# Recognition of cofilin by a helical minibinder

The target is cofilin from Dikarya: MASGVTASEGCISVFNDLKLSRASKWILYKISNDNKEIIVQEKADPSSAKSNQEFFEEFTSKLPSDEPRYGVFDFEFEKEDGSGKRNRIVFVNWAPDSSKIKAKMVYSTSKDALRRGLVGVQIDVQATDHDEISYESVHEKCDKLR

The starting minibinder is: DDDDKRDALEDIFEILFKVLRDSDDLAELANFYDRIFDNGIDDDIFDELEKFKDDLDRRGNEEAARQFAKLFRKLR

The two are predicted to dock like this:
Amino acid sequence: MASGVTASEGCISVFNDLKLSRASKWILYKISNDNKEIIVQEKADPSSAKSNQEFFEEFTSKLPSDEPRYGVFDFEFEKEDGSGKRNRIVFVNWAPDSSKIKAKMVYSTSKDALRRGLVGVQIDVQATDHDEISYESVHEKCDKLR
Amino acid sequence: DDDDKRDALEDIFEILFKVLRDSDDLAELANFYDRIFDNGIDDDIFDELEKFKDDLDRRGNEEAARQFAKLFRKLR
């Protein structure tokens, strides 16, 4: 860990609320402008009438084309083998190629400051464009787990 | 001119990041970038850039090494 960036208190508590109480459908994190801490940028209320795919496409639409982000998504799906419904907690490391190099390095070296505290994440996704974070791509990764 | 040197330096770091982003050397690269950001471009950075160029050559990435060399000449 080279950056010295720390996760703010809210980062872990909001995640735990998602994990334990399903209080949010997704969480979007960013690094503060002074590069000192990771903060919660936005979270989604799961009580809306959106499907899992609609929530997922909302989440990915919030990923800037030229700035990195981290995210957590509570991915709900039906197993293709017919064994029933599952939820998978997905961590997203968003690092688009058009991001400034300083931002890409700061996010890459700061990831563990957040990720290590997110006990219970089941799938990690690294994405540099929307194809790598498509609904279908993430659904496939989720379905491959037991 | 100074804009050209700044652009060349940024492009060098982009090349290095793509090669090193999954390695233990990324932290060293990030610390080096921070020193340049804090202190500016000085003569001491060229020795360190040569070390990274040697690393590219060792890894056998001919296109990255060629692009690095072109950009490095602009800095000098």
């Amino acid at each position: 860990m080279a950056s010295g960036v720390t996760a703010s208190e809210g980062c872990i508590s909001v995640f735990n609320d998602l994990k334990l109480s399903r209080a949010s459908k997704w969480i979007l994190y960013k690094i503060s402008n002074d590069n000192k801490e990771i903060i919660v940028q936005e979270k989604a209320d799961p009580s809306s009438a959106k499907s899992n795919q609609e929530f997922f496409e909302e989440f990915t639409s919030k990923l800037p084309s030229d700035e990195p982000r981290y995210g957590v998504f509570d991915f709900e799906f039906e197993k293709e083998d017919g064994s029933g419904k599952r939820n998978r907690i997905v961590f997203v490391n968003w690092a688009p190629d058009s991001s400034k190099i300083k931002a890409k390095m700061v996010y890459s070296t700061s990831k563990d400051a957040l990720r290590r505290g997110l006990v219970g994440v089941q799938i990690d996704v690294q994405a540099t464009d929307h194809d790598e974070i498509s609904y279908e791509s993430v659904h496939e990764k989720c379905d491959k787990l037991r | 001119d100074d804009d050209d040197k700044r652009d060349a330096l940024e492009d060098i770091f982009e090349i290095l990041f793509k090669v090193l982003r999954d390695s233990d050397d990324l932290a060293e690269l990030a610390n080096f970038y921070d020193r340049i950001f804090d202190n500016g471009i000085d003569d001491d950075i060229f020795d360190e850039l040569e070390k990274f160029k040697d690393d590219l050559d060792r890894r056998g990435n001919e296109e990255a090494a060629r692009q690095f060399a072109k950009l490095f000449r602009k800095l000098r």

All structures and effects described here come from computation, and none from experiment.

## The binder's second helix

Round 1 makes the changes L26I and A27Q, which together are predicted to strengthen the interaction with cofilin. Binder L26 lies against target S108 and T109, while isoleucine keeps only T109. Binder A27 merely grazes target A2, but the longer glutamine hydrogen-bonds to the backbone of target M1 and S3 and rests against A2 and T109. This reach toward the target's N-terminus plausibly helps, although the pairing leaves the credit undivided. Both changes carry forward into the current lead.

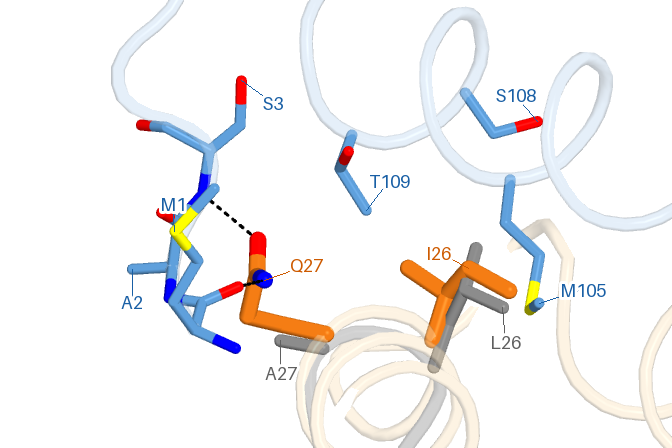
L26I and A27Q beside target M1, A2, S3, M105, S108 and T109, with old side chains gray, new ones orange and target residues blue. In every panel, a dashed line is a polar contact in that particular model; only those that persist from model to model count as bonds in the text.

Round 2 tries I26H and Y33D, and the computed outcome against the current lead is a large loss. The variant has no reliable placement on the target. In the lead, binder I26 touches target T109, and binder Y33 spreads across target I101, K102 and M105. A short, charged aspartate probably cannot replace that ring, though the more polar histidine may also contribute. Neither change is kept.

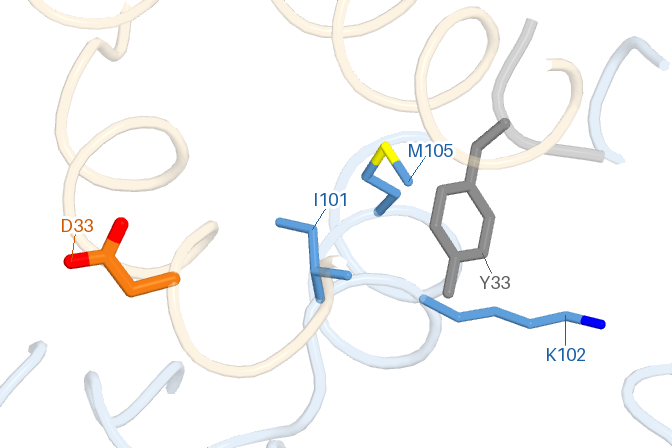
Y33D near target I101, K102 and M105, with the variant laid onto the earlier design's pose.

## The first helix and its neighbors

Round 3 introduces F17E, and the modelled variant seems to bind less strongly than the current lead. Binder F17, on the first helix, covers target I101, K104, M105 and S108. Glutamate keeps I101 and K104 and hydrogen-bonds to S108, but loses M105. Elsewhere, binder F13 meets target M105, binder I26 reaches target S108, and binder D22 forms a salt bridge with target K111. These additions apparently cannot pay for putting a charge where an aromatic ring lay, and F17 stays.

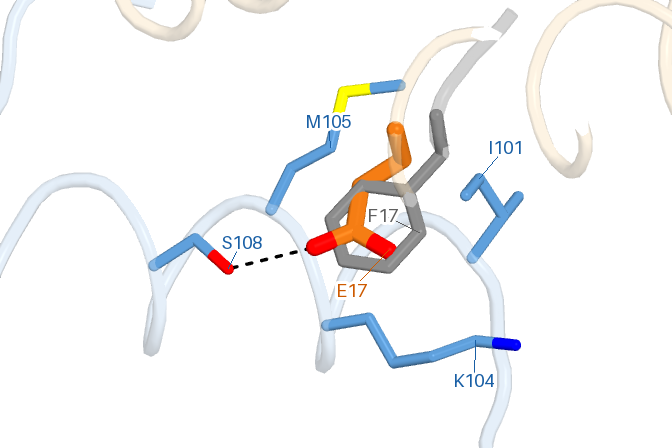
F17E with target I101, K104, M105 and S108.

Round 4 pairs E10Q with L29P, and predicted binding falls sharply, with no dependable bound arrangement. In the lead, binder E10 only brushes target I101, whereas binder L29 sits against target M105. Proline cannot donate a backbone hydrogen bond and may distort the second helix, making it the likelier cause, but the pair does not prove this. Both are dropped.

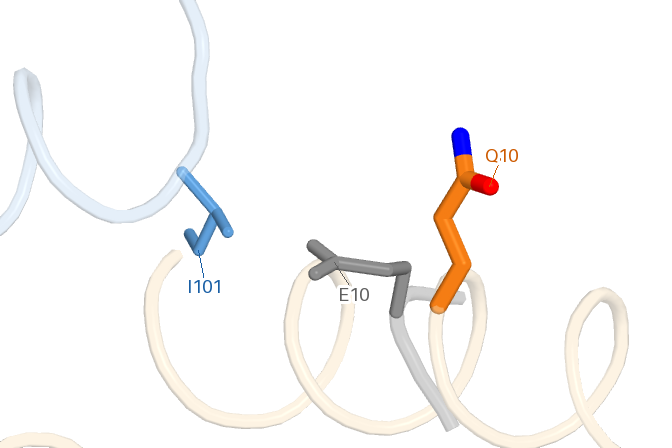
E10Q near target I101, with the variant superimposed on the earlier design's pose.

In round 5, E14D and I26L make the binder a weaker predicted partner for cofilin. Binder E14 both forms a salt bridge with target K104 and leans on target I101. Aspartate, one methylene shorter, keeps the bridge and loses I101. Leucine at binder position 26 regains target S108 alongside T109. Glutamate's length may matter as well as its charge, although the return to leucine could also be responsible. The lead stands.

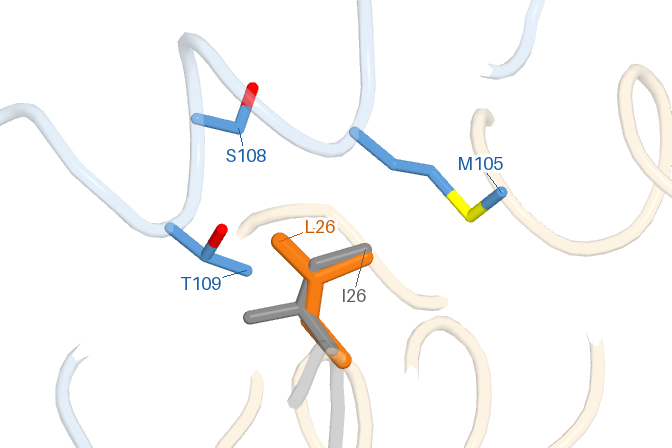
I26L with target M105, S108 and T109.

Round 6 brings F17Y, which is predicted to strengthen the interaction. Where binder F17 touches target I101, K104, M105 and S108, tyrosine touches only I101 and K104 in this model, so the contacts do not explain the gain. Taken with F17E, the result suggests that this position accepts a polar group provided the aromatic ring remains. Y17 joins the current lead.

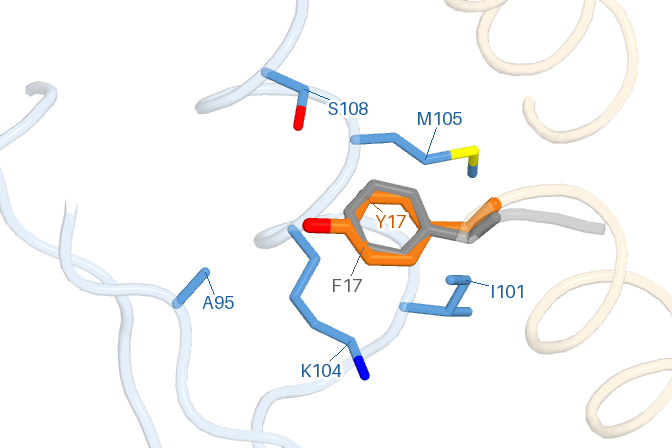
F17Y with target A95, I101, K104, M105 and S108.

Round 7 tests D2Q, and the computed binding outcome is essentially a tie with the current lead. Binder position 2, at the start of the first helix, makes no lasting contact with cofilin as either aspartate or glutamine. Its charge therefore seems to matter little, and the change is not adopted.

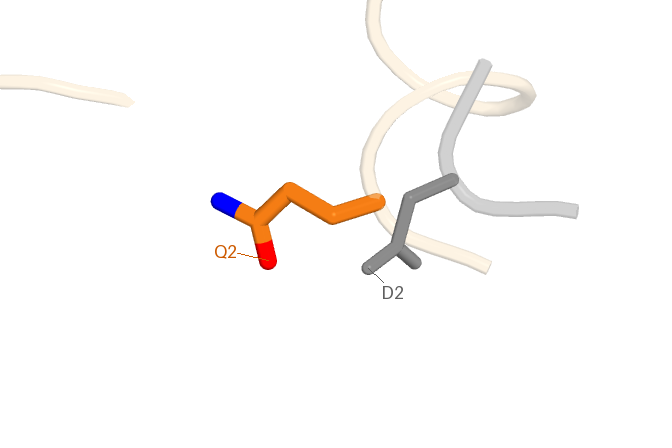
D2Q, with no target residue close enough to be drawn.

## Across the target stretch from I101 to T109

Round 8 combines E10V and I26N, and the variant is expected to bind far less strongly than the current lead. It finds no trustworthy pose, so its contacts cannot be read. In the lead, binder E10 skims target I101 and binder I26 meets target T109. Asparagine removes hydrophobic surface, and valine is a poorer helix former than glutamate. Either could hurt, and neither is retained.

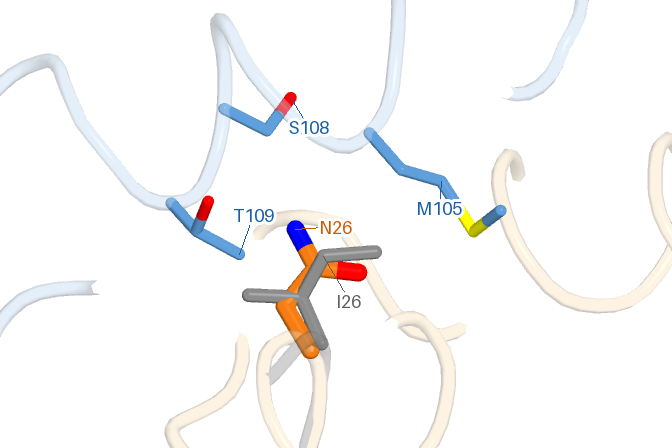
I26N near target M105, S108 and T109, with the variant laid onto the earlier design's pose.

With E14T and L29V in round 9, predicted binding is greatly reduced. Threonine at binder position 14 loses the salt bridge to target K104 and hardly reaches I101. Valine at binder position 29 only grazes target M105, which leucine contacts fully. Both replacements are shorter and branch close to the backbone, so the two helices probably lose reach at once. The lead keeps E14 and L29.

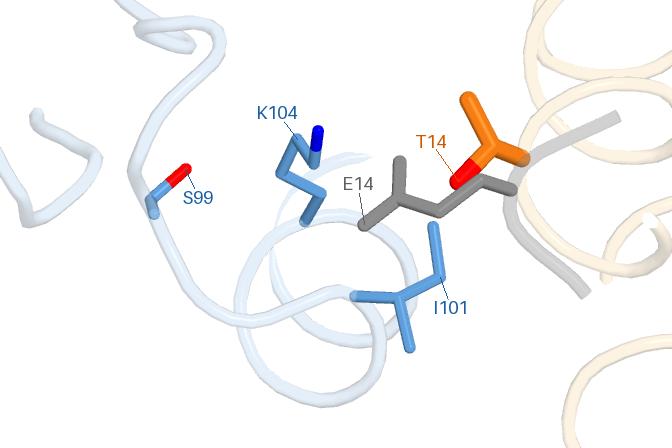
E14T with target S99, I101 and K104.

Round 10 applies E14Q and D34S, which make the binder much worse in the prediction. Binder Q14 still lies against target I101, but its link to K104 is a hydrogen bond in place of a salt bridge. Binder D34 pairs with target K102, whereas serine makes no stable contact. Binder I26 also slips off target T109. Leaving both lysines without their acidic partners is a likely cause, though the separate costs are unknown. Both changes are discarded.

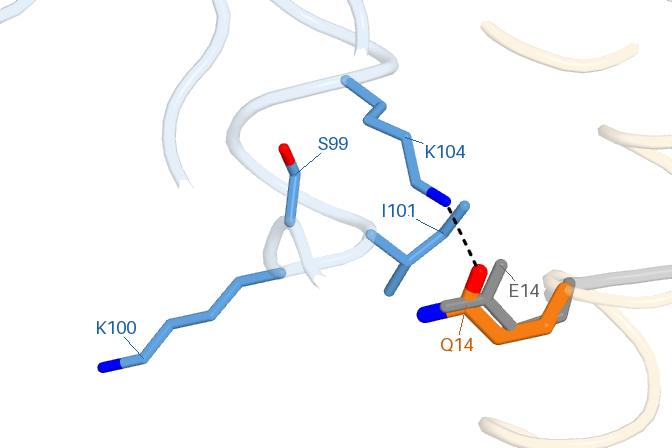
E14Q with target S99, K100, I101 and K104.

Round 11 joins F13I to I26T, a pair predicted to weaken the interaction severely. No convincing complex emerges. In the lead, binder F13 has only a glancing contact with target I101, and binder I26 rests on target T109. Threonine keeps isoleucine's branching but is smaller and more polar, while losing the phenylalanine ring might disturb the binder's own packing. The effects cannot be separated, and the lead is unchanged.

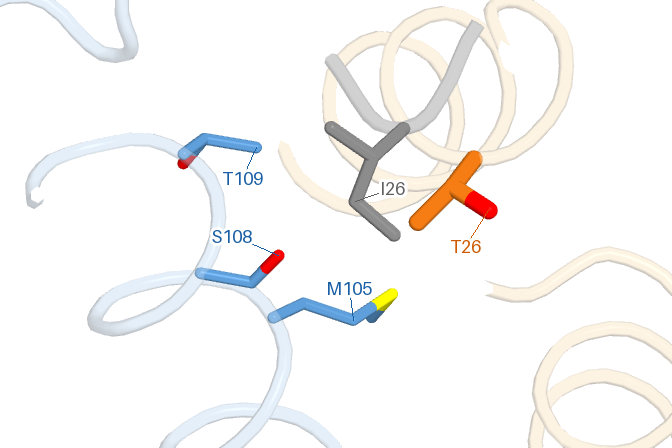
I26T with target M105, S108 and T109.

## Around target M105 and T109

Round 12 makes L9I and A30L, and the computed outcome relative to the current lead is a gain. Binder position 9 has no persistent target contact before or after. On the second helix, binder A30 touches only target M105, while leucine extends over M105, V106 and T109. Binder F13 also settles against target M105. Fuller coverage of this largely nonpolar patch is the natural reading, although an indirect effect of I9 remains possible. Both changes carry forward.

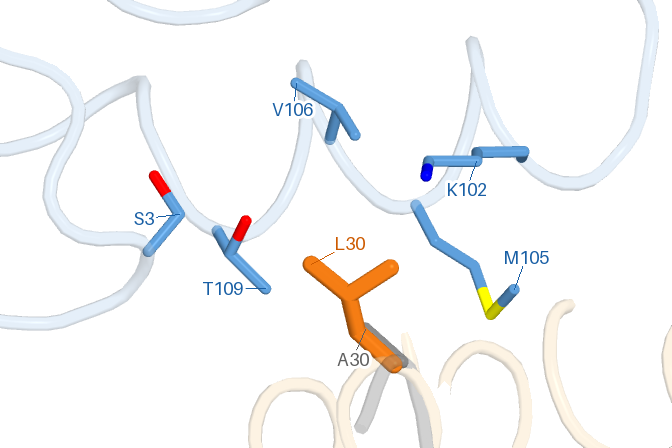
A30L with target S3, K102, M105, V106 and T109.

Round 13 tries A8V and S23L, and the variant seems, by prediction, to bind less strongly than the current lead. Binder position 8 stays out of steady contact. Binder S23, in a loop, has no regular partner, and leucine there reaches target T109. However, binder L30 loses target T109 and binder Y33 loses target I101. The new contact may come at the expense of more useful ones, and the pair is set aside.

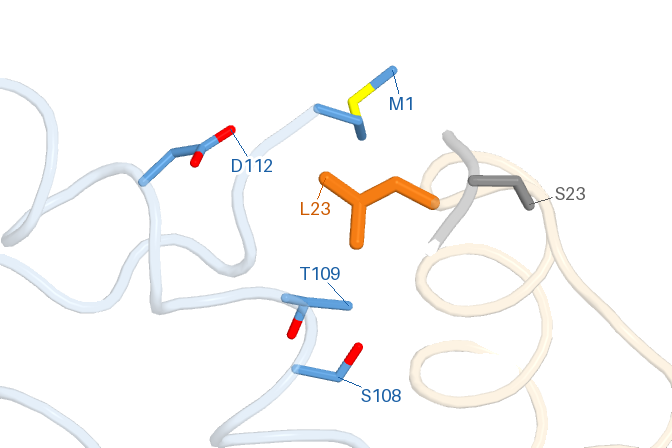
S23L with target M1, S108, T109 and D112.

After L30F in round 14, modelled binding drops steeply. Phenylalanine touches the same target residues as leucine: M105, V106 and T109. The differences lie on either side, where binder Q27 loses its hydrogen bond to the backbone of target S3 and binder D34 loses its salt bridge with target K102. The bulky, rigid ring probably shifts the second helix enough to break these polar links. L30 stays.

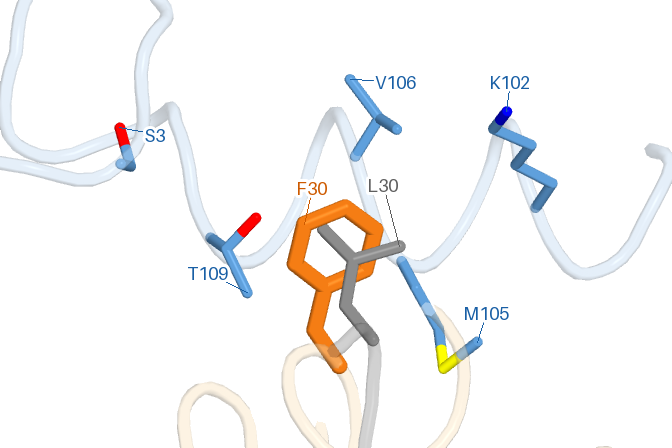
L30F with target S3, K102, M105, V106 and T109.

In round 15, L29K and L30S make the binder a far poorer predicted partner, with no credible docked position. In the lead, both binder leucines touch target M105, and L30 also covers V106 and T109. A charged lysine and a small, polar serine presumably leave this surface without a hydrophobic match. Neither is kept.

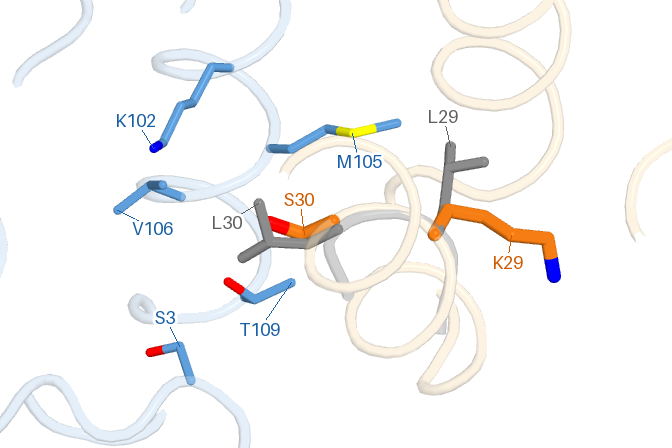
L29K and L30S with target S3, K102, M105, V106 and T109.

## Polar contacts and adjacent side chains

Round 16 combines R21T and D34G, which are predicted to weaken the interaction greatly. The bound position becomes uncertain. In the lead, binder R21 lightly touches target S108, Q126 and T128, and binder D34 pairs with target K102. Glycine cannot form that salt bridge and tends to destabilize helices, though the shortening of residue 21 may matter too. The lead is retained.

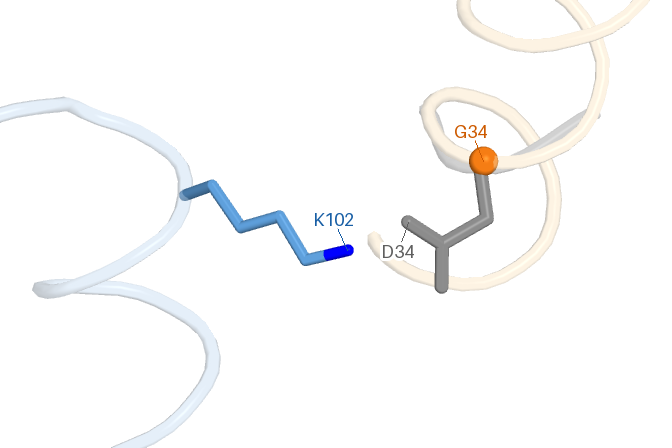
D34G near target K102, with the variant superimposed on the earlier design's pose.

Round 17 pairs L29V with L30F, and the computed outcome against the current lead is a heavy loss. Binder V29 scarcely reaches target M105, which leucine meets fully. Binder F30 adds target S3 to M105, V106 and T109, yet the hydrogen bond from binder Q27 to target S3 and the salt bridge from binder D34 to target K102 again disappear. A smaller neighbor evidently does not make up for the ring, and both changes are rejected.

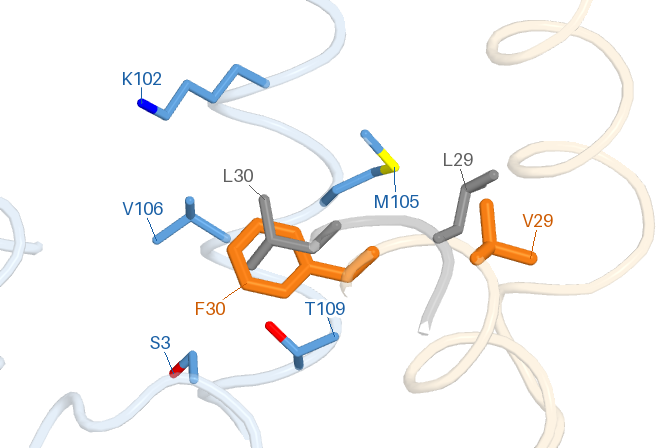
L29V and L30F with target S3, K102, M105, V106 and T109.

## What cofilin asks of a binder

The best design is the lead from round 12, carrying L9I, F17Y, L26I, A27Q and A30L. It is predicted to bind far better than the starting design, and its interface is modelled with confidence.

Its sequence is: DDDDKRDAIEDIFEILYKVLRDSDDIQELLNFYDRIFDNGIDDDIFDELEKFKDDLDRRGNEEAARQFAKLFRKLR

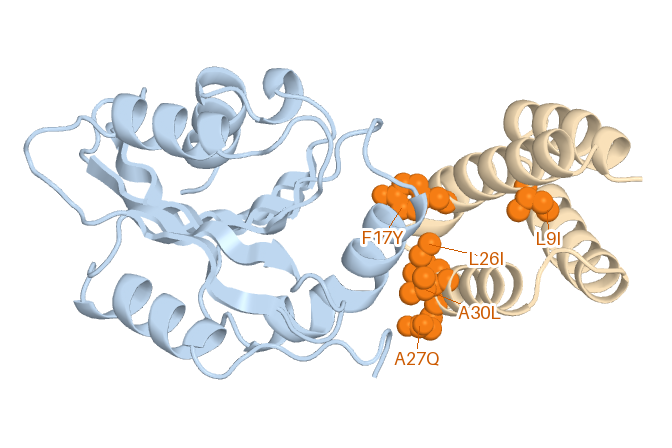
The final complex, with the target pale blue, the binder pale orange and side chains that differ from the start as orange spheres.

The predictions favor a hydrophobic cluster around target M105, which in the best design touches binder F13, Y17, I26, L29, L30 and Y33. Aromatic rings at binder positions 17 and 33 also cover target I101, with tyrosine preferred over phenylalanine at 17. Isoleucine at 26 and leucines at 29 and 30 are the favored aliphatic set, with L30 reaching target V106 and T109.

Around this cluster, the models favor acidic partners for the target's lysines: binder E14 for K104 and binder D34 for K102. Binder Q27 adds a hydrogen bond to the backbone of target S3.

The predictions argue against glutamate at binder position 17 and phenylalanine at 30, each tested alone. Less certainly, since the evidence comes from paired changes, they discourage polar or shortened side chains in the cluster, shortening or neutralizing the two acids, and proline or glycine in the second helix. An added contact is favored only when the surrounding packing and polar links survive it.